Q: What chemical problem does this site on Imm1, an immunity protein from Actinosynnema, pose for a nanobody?

A: Its strands mix aromatic and sulfur-containing side chains with charged ones, so a binder must cover greasy patches while satisfying the polar groups beside them. All structures and outcomes here come from prediction, not measurement.

Q: Numbering is sequential along each chain, not by an antibody scheme.

The target is: MVTRLRISHQRGKPILAASVAELDAAIDLISGDSARQECPSMVEITIEEDPYGHAYIDAGIGVEQGFVHLNGPDTYRTTVGDPNAAGTVLYDCCGNGEDVPAREEVPLATVHAVLAAFLAHDGLIPDDHPDLHLSPTG

The starting nanobody is: QVQLAESGGGLVQPGGSLRLSCSASGGTFFIPTMGWYRQAPGKQRELVASIRMMFEGITNYADSVKGRFTISRDNVEKRVYLEMNNLKPEDTAVYYCNAKNKYGDYWGQGTQVTVSS

Predicted complex (target, then binder):
Amino acid sequence: MVTRLRISHQRGKPILAASVAELDAAIDLISGDSARQECPSMVEITIEEDPYGHAYIDAGIGVEQGFVHLNGPDTYRTTVGDPNAAGTVLYDCCGNGEDVPAREEVPLATVHAVLAAFLAHDGLIPDDHPDLHLSPTG
Amino acid sequence: QVQLAESGGGLVQPGGSLRLSCSASGGTFFIPTMGWYRQAPGKQRELVASIRMMFEGITNYADSVKGRFTISRDNVEKRVYLEMNNLKPEDTAVYYCNAKNKYGDYWGQGTQVTVSS
Repeated sequence: MVTRLRISHQRGKPILAASVAELDAAIDLISGDSARQECPSMVEITIEEDPYGHAYIDAGIGVEQGFVHLNGPDTYRTTVGDPNAAGTVLYDCCGNGEDVPAREEVPLATVHAVLAAFLAHDGLIPDDHPDLHLSPTG
Repeated sequence: QVQLAESGGGLVQPGGSLRLSCSASGGTFFIPTMGWYRQAPGKQRELVASIRMMFEGITNYADSVKGRFTISRDNVEKRVYLEMNNLKPEDTAVYYCNAKNKYGDYWGQGTQVTVSS
């Protein structure tokens, strides 16, 4: 069984990605959209074959930076770039501005790596993944 | 902080219908998931239905309500609804609106639903 990520984004039908190459191409497409927008886009990423039973991701995909929020099943984890960064960065979530803590932003290459891990582990990224940290509330 | 306001509970006969409504206000935080939980006397609070507030609005239902209850949303107004049809006495409970984000869970005060002859 080949796991497919379902990537919901604001500019069209969801993108299905079954390989790292397809995933990277989807991220690049959305990054290109972000380059033409006032604020970078957010996306929702689920496992196509089991949308109800696993963790899901809300991610920001900018030109050079982004973030990942890994939601559930038991904990919330997020990327951390500069833990001392102050303030927020505005992302576009379906036409709504969402303030994201600046400390959560990482290079886009890190977003690529985390999403590849999400695909590789069928949505169950190991607790020791170096780029994900427990959310302050989780 | 985020405040949740529920409405629509009440007393109905078996086989009847109710519609619950919940709105979120007060905060500016991203809320990716909203939903409904219920708690009957002497039981643990349990998930009834949840909905993703972005994009396609992926839904999840407890097995006991599937086919009878429908969750829906207005993601601009941060509002969710629960249509409850073919109600049974075992659906009697306090129903709580829930919102989830990376900071945790937010809960409403609860609204009583009673299904009785």

What happens with Phe55 to Ile in CDR2, plus Asn101 to Ile in CDR3?

A: Predicted affinity is far lower. Phe55 originally lies against the target's Ser8, His9, Val43, Glu44 and Cys94, while Asn101 only grazes its Tyr76. The variant has no reliable pose, and neither swap can be singled out.

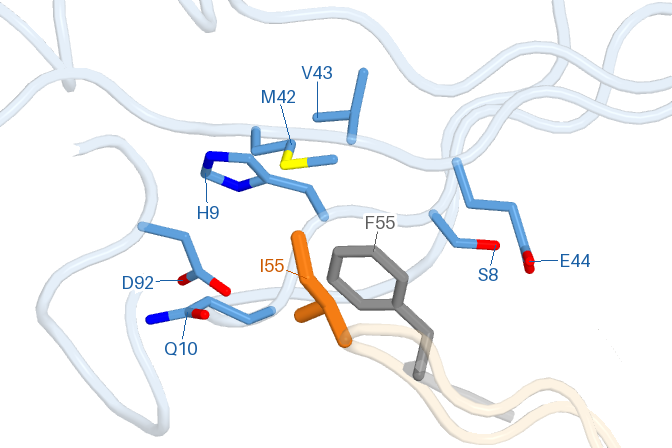
Phe55 to Ile near Ser8, His9, Val43 and Glu44, with the old side chain gray, the new one orange and target residues blue. These views use one predicted model apiece and draw its polar contacts as dashes; the description keeps to bonds found in a majority of the models.

Q: And Asn101 to Leu alone?

A: It is computed to be strongly unfavorable, again without a dependable pose. Asn101's faint contact cannot explain that; perhaps its polar side chain helps shape CDR3.

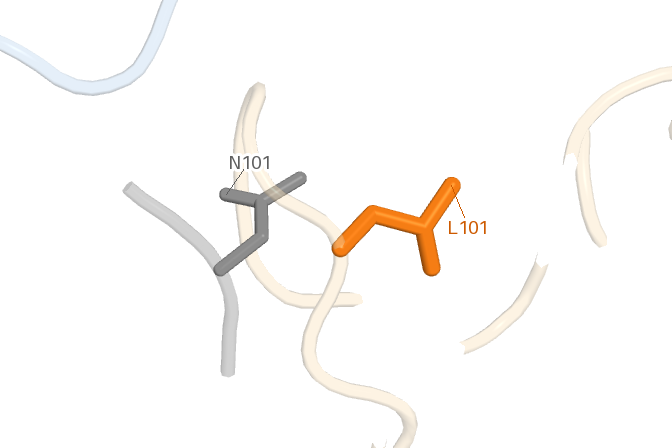
Asn101 to Leu, with no target residue close enough to draw.

Q: What about Arg52 to Lys in CDR2, with Tyr103 to Lys in CDR3?

A: The pair gives much lower predicted affinity. Arg52 rests on the target's Glu44 and Tyr56, and Tyr103 on its Thr137. Lysine lacks their flat surfaces, but no trustworthy pose remains to show which loss matters.

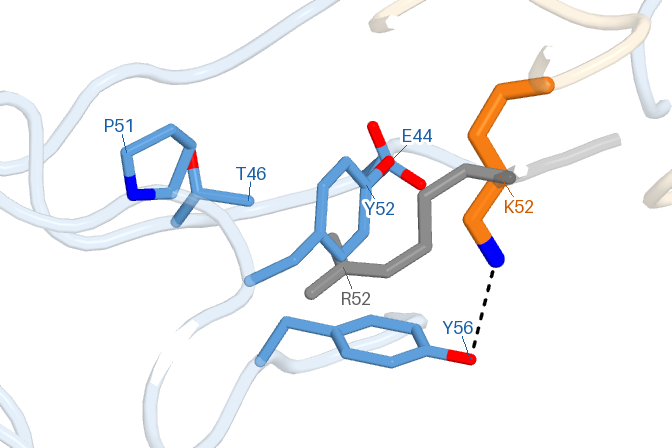
Arg52 to Lys near the target's Glu44, Tyr52 and Tyr56.

Q: How does Thr28 to Ser in CDR1 fare?

A: Predicted affinity is higher, and this variant becomes the parent sequence. Neither residue touches the target steadily, so contacts do not explain the gain.

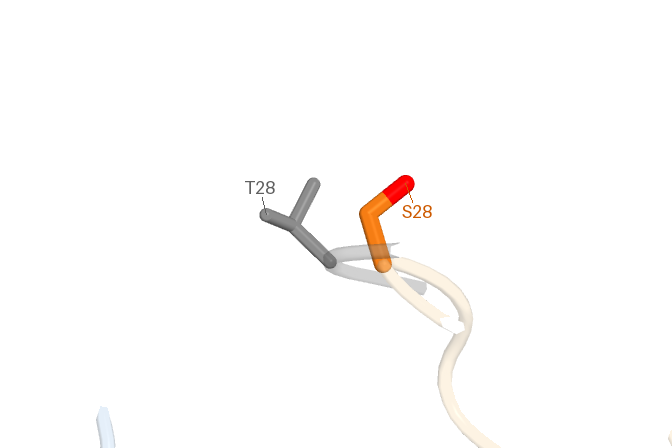
Thr28 to Ser, with no target residue near enough to show.

Q: And Lys102 to Pro in CDR3?

A: The swap is computed to be favorable and is kept. Lysine's salt bridge to the target's Glu104 disappears, but proline retains the His69 contact and backbone hydrogen bond to Ser135, and adds packing on Tyr76 and Thr78. The binder's Phe29 also reaches the target's Thr88 and Pro101. A compact residue may seat the loop better.

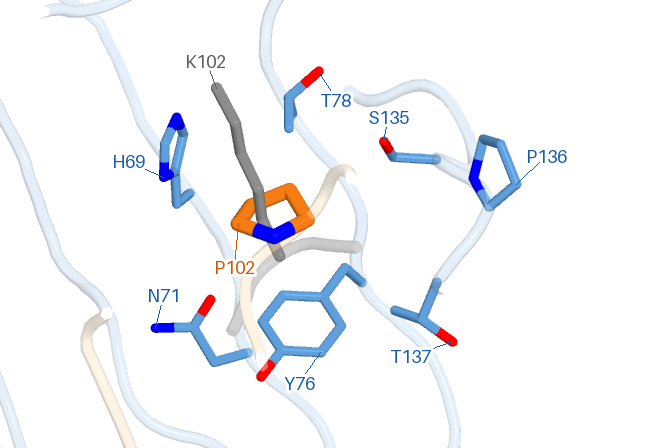
Lys102 to Pro among the target's His69, Tyr76, Thr78 and Ser135.

Q: What does Tyr103 to Val do?

A: Predicted affinity is far lower. In the current parent sequence, Tyr103 hydrogen-bonds to the target's His69 and Glu104 and lies against its Pro101. Valine, apparently too short to reach them, merely brushes Ser135, Thr137 and Gly138.

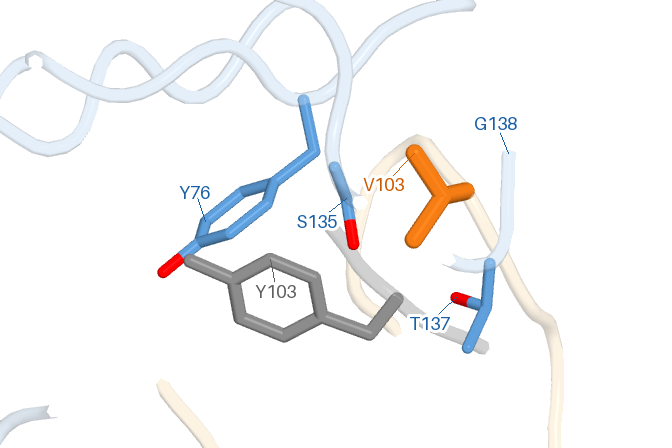
Tyr103 to Val near the target's Ser135, Thr137 and Gly138, with the old binder overlaid on the new pose.

Q: And Tyr103 to Trp?

A: This is computed to be very unfavorable. Tryptophan contacts the target's His69, Pro101 and Pro136 but loses both hydrogen bonds, suggesting that an aromatic ring alone is not enough.

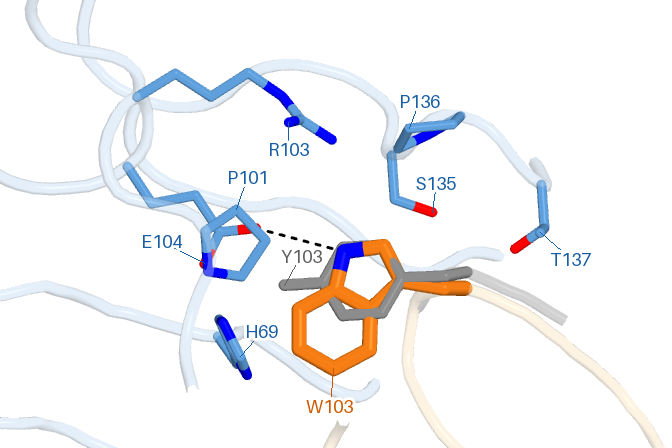
Tyr103 to Trp beside the target's His69, Pro101, Glu104 and Pro136.

Q: What about Ile58 to Tyr in CDR2?

A: Predicted affinity is essentially unchanged, so the parent sequence stays. Tyrosine keeps isoleucine's contact with the target's Tyr52, adds Pro51 and hydrogen-bonds to Arg6. These additions may only repay the cost of taking polar groups out of water.

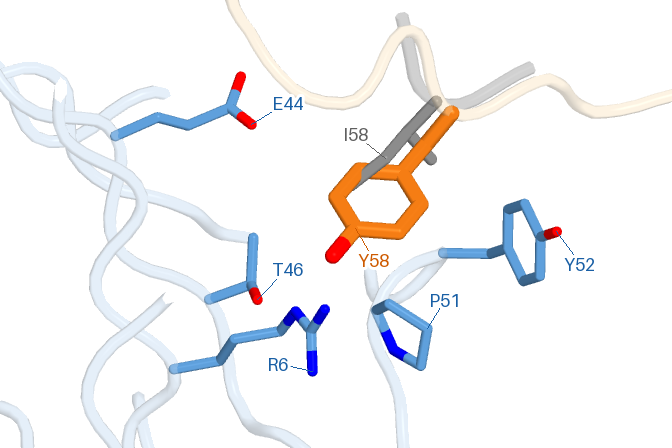
Ile58 to Tyr near the target's Arg6, Pro51 and Tyr52.

Q: Suppose Ser28 goes back to Thr, with Lys100 to Val in CDR3?

A: Together they are computed to be favorable, and both carry forward. Residue 28 skims the target's Asp99 either way. Valine settles against the target's Tyr76, which lysine hardly touches, and the binder's Asn101 and Tyr103 gain backbone hydrogen bonds to Thr137. Nonpolar packing on that ring is a plausible cause, though valine is not tested alone.

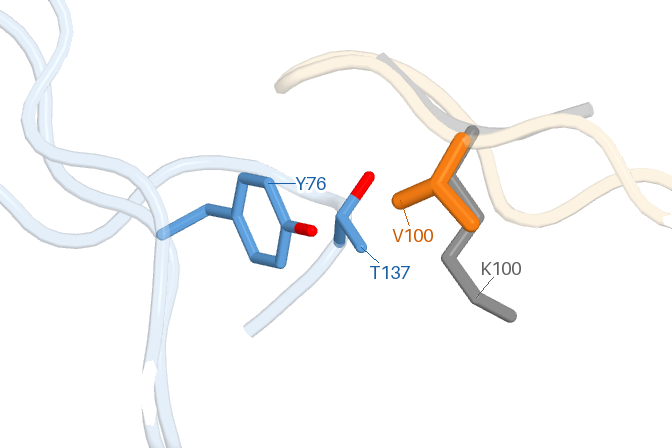
Lys100 to Val beside the target's Tyr76 and Thr137.

Q: How about Gly104 to Arg with Asp105 to Trp, both in CDR3?

A: Predicted affinity is much lower. Arginine meets the target's Gly138 and tryptophan its Tyr76, but backbone hydrogen bonds from binder residues 101, 102 and 104 to Thr137 are lost. Either larger side chain could be displacing the loop.

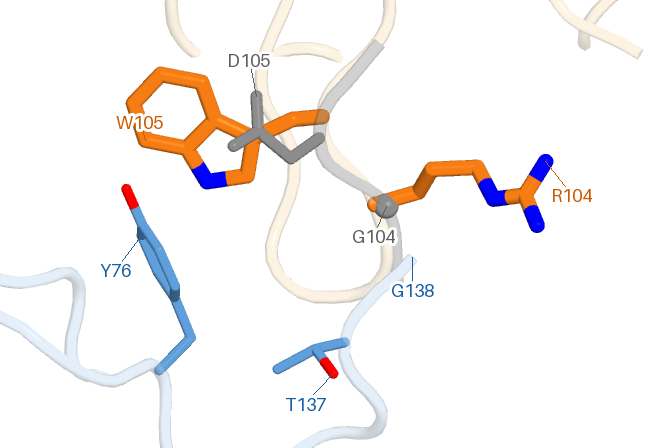
Gly104 to Arg and Asp105 to Trp near the target's Tyr76, Thr137 and Gly138.

Q: And Met54 to Tyr in CDR2, with Pro102 to Ser?

A: Predicted affinity is higher, making this the parent sequence. Tyr54 keeps methionine's contact with the target's Cys93, trades Met42 for Cys94 and hydrogen-bonds to Glu98. Ser102 gives up the target's Thr78 but preserves the backbone bonds and adds a hydrogen bond to His69. Both new hydroxyls find partners, so either could contribute.

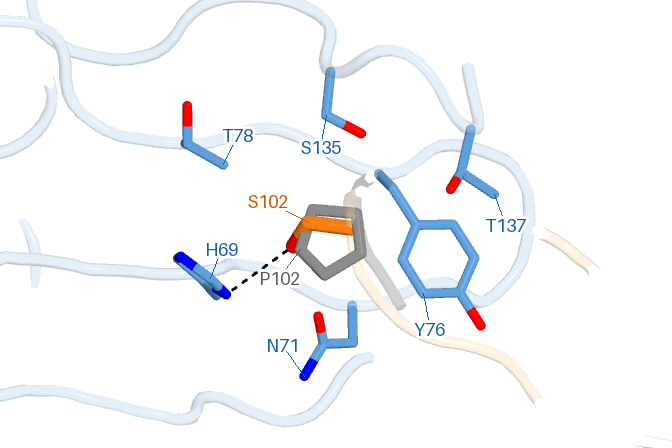
Pro102 to Ser near the target's His69, Ser135 and Thr137.

Q: What comes of Pro32 to His in CDR1, with Ser102 to Leu?

A: The combination is computed to be strongly unfavorable. Proline simply rests on the target's Tyr56, whereas histidine hydrogen-bonds to it and to Asn71. Leucine, however, loses serine's hydrogen bonds to His69, Ser135 and Thr137. That loss may outweigh the gains, although the swaps cannot be separated.

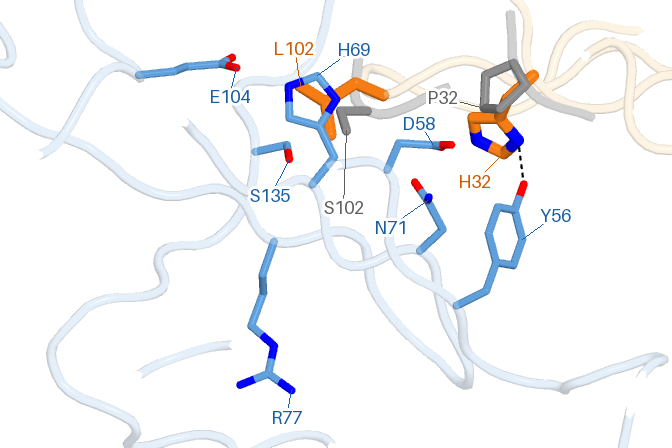
Ser102 to Leu and Pro32 to His near the target's Tyr56, His69, Asn71 and Ser135.

Q: And Phe30 to Ile in CDR1, with Glu56 to Tyr in CDR2?

A: Predicted affinity is far lower. Isoleucine keeps the target's Met42 and His69 but exchanges Asp58 and Glu98 for Phe67 and Val100. Replacing Glu56 removes a salt bridge to the target's Arg6 and a hydrogen bond to Ser8. The binder's Arg52 also loses its salt bridge to Glu44. Either swap could be responsible.

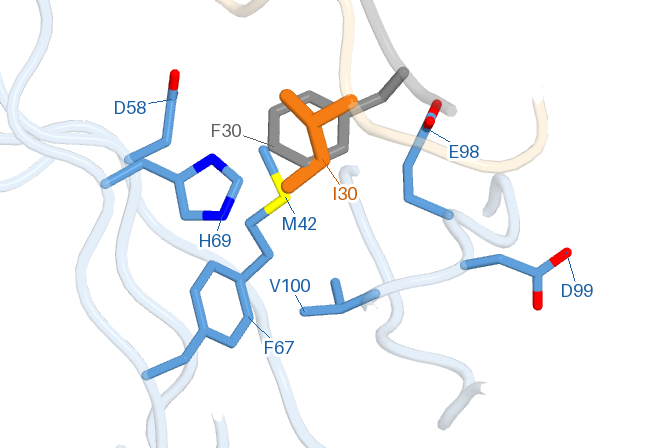
Phe30 to Ile among the target's Met42, Asp58, Phe67, His69 and Glu98.

Q: What about Tyr103 to Arg?

A: It is computed to be highly unfavorable. Tyrosine's bonds to the target's His69 and Glu104 vanish, and the new positive charge sits near the target's own Arg103, which probably repels it.

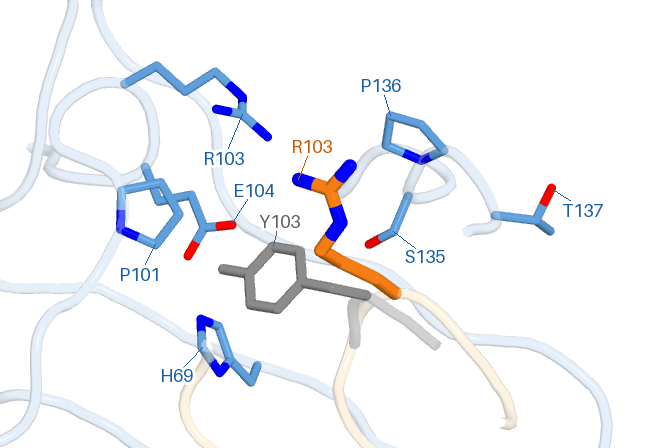
Tyr103 to Arg near the target's His69, Arg103 and Glu104.

Q: And Asn101 to Val?

A: Much lower affinity is predicted. The backbone hydrogen bond to the target's Thr137 goes, and the binder's Phe29 and Phe30 shed contacts too. Valine has the same backbone groups, so the cause may be altered loop shape, as suspected for leucine.

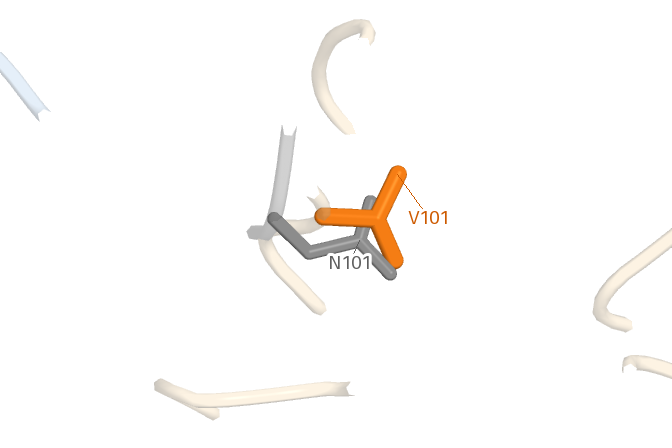
Asn101 to Val, with no target residue within drawing range.

Q: What of Asn101 to Phe with Tyr103 to Thr?

A: This pair is computed to be very unfavorable. Phe101 loses the bond to the target's Thr137 and finds no lasting partner. Thr103 forms a backbone bond with Gly138 but abandons His69 and Glu104. Both changes echo earlier losses at these positions.

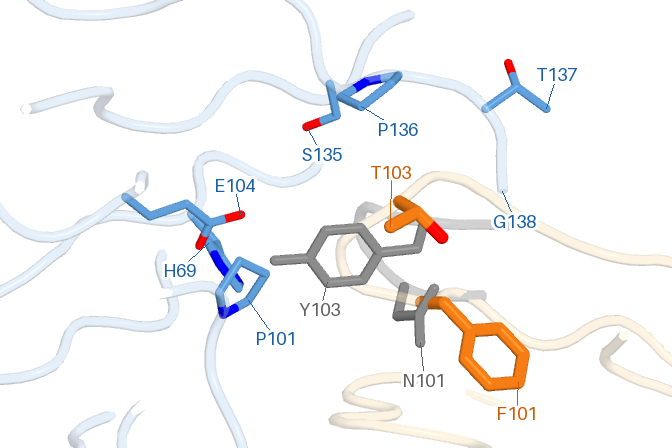
Tyr103 to Thr and Asn101 to Phe near the target's His69, Glu104, Thr137 and Gly138.

Q: Which sequence comes out best overall?

A: The one carrying Tyr54, Val100 and Ser102, with Thr28 restored. Its predicted affinity is far higher than the starting nanobody's, and its interface is confidently modelled.

Its sequence is: QVQLAESGGGLVQPGGSLRLSCSASGGTFFIPTMGWYRQAPGKQRELVASIRMYFEGITNYADSVKGRFTISRDNVEKRVYLEMNNLKPEDTAVYYCNAVNSYGDYWGQGTQVTVSS

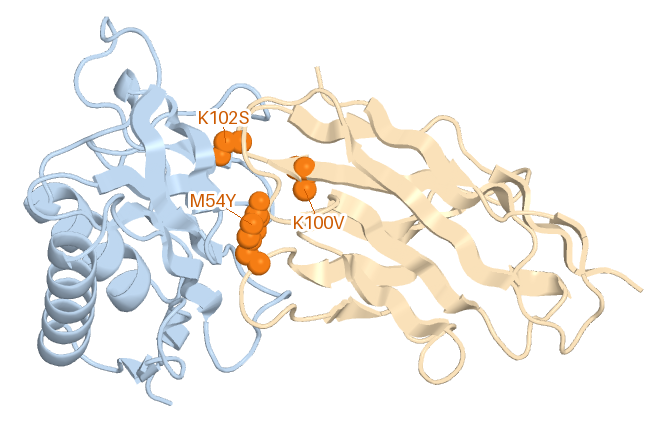
The final complex, with the target pale blue, the binder pale orange and side chains that differ from the start as orange spheres.

Q: What does this target want from a binder?

A: The predictions most clearly favor Tyr103, whose ring and hydroxyl suit the target's His69, Pro101 and Glu104, and Asn101, which seems to hold CDR3 against Thr137. They also support a compact residue at binder position 102 and, less directly, valine at 100 and glycine at 104.

Elsewhere, the evidence comes from paired swaps. It favors aromatic Phe30, Tyr54 and Phe55 over the target's Met42, Cys93 and Cys94, with Arg52 and Glu56 pairing with its Glu44 and Arg6. Binder position 58 accepts isoleucine or tyrosine.

The predictions argue against hydrophobic residues at 101, replacing Tyr103, placing positive charge beside the target's Arg103, and adding bulk that costs CDR3 its backbone hydrogen bonds.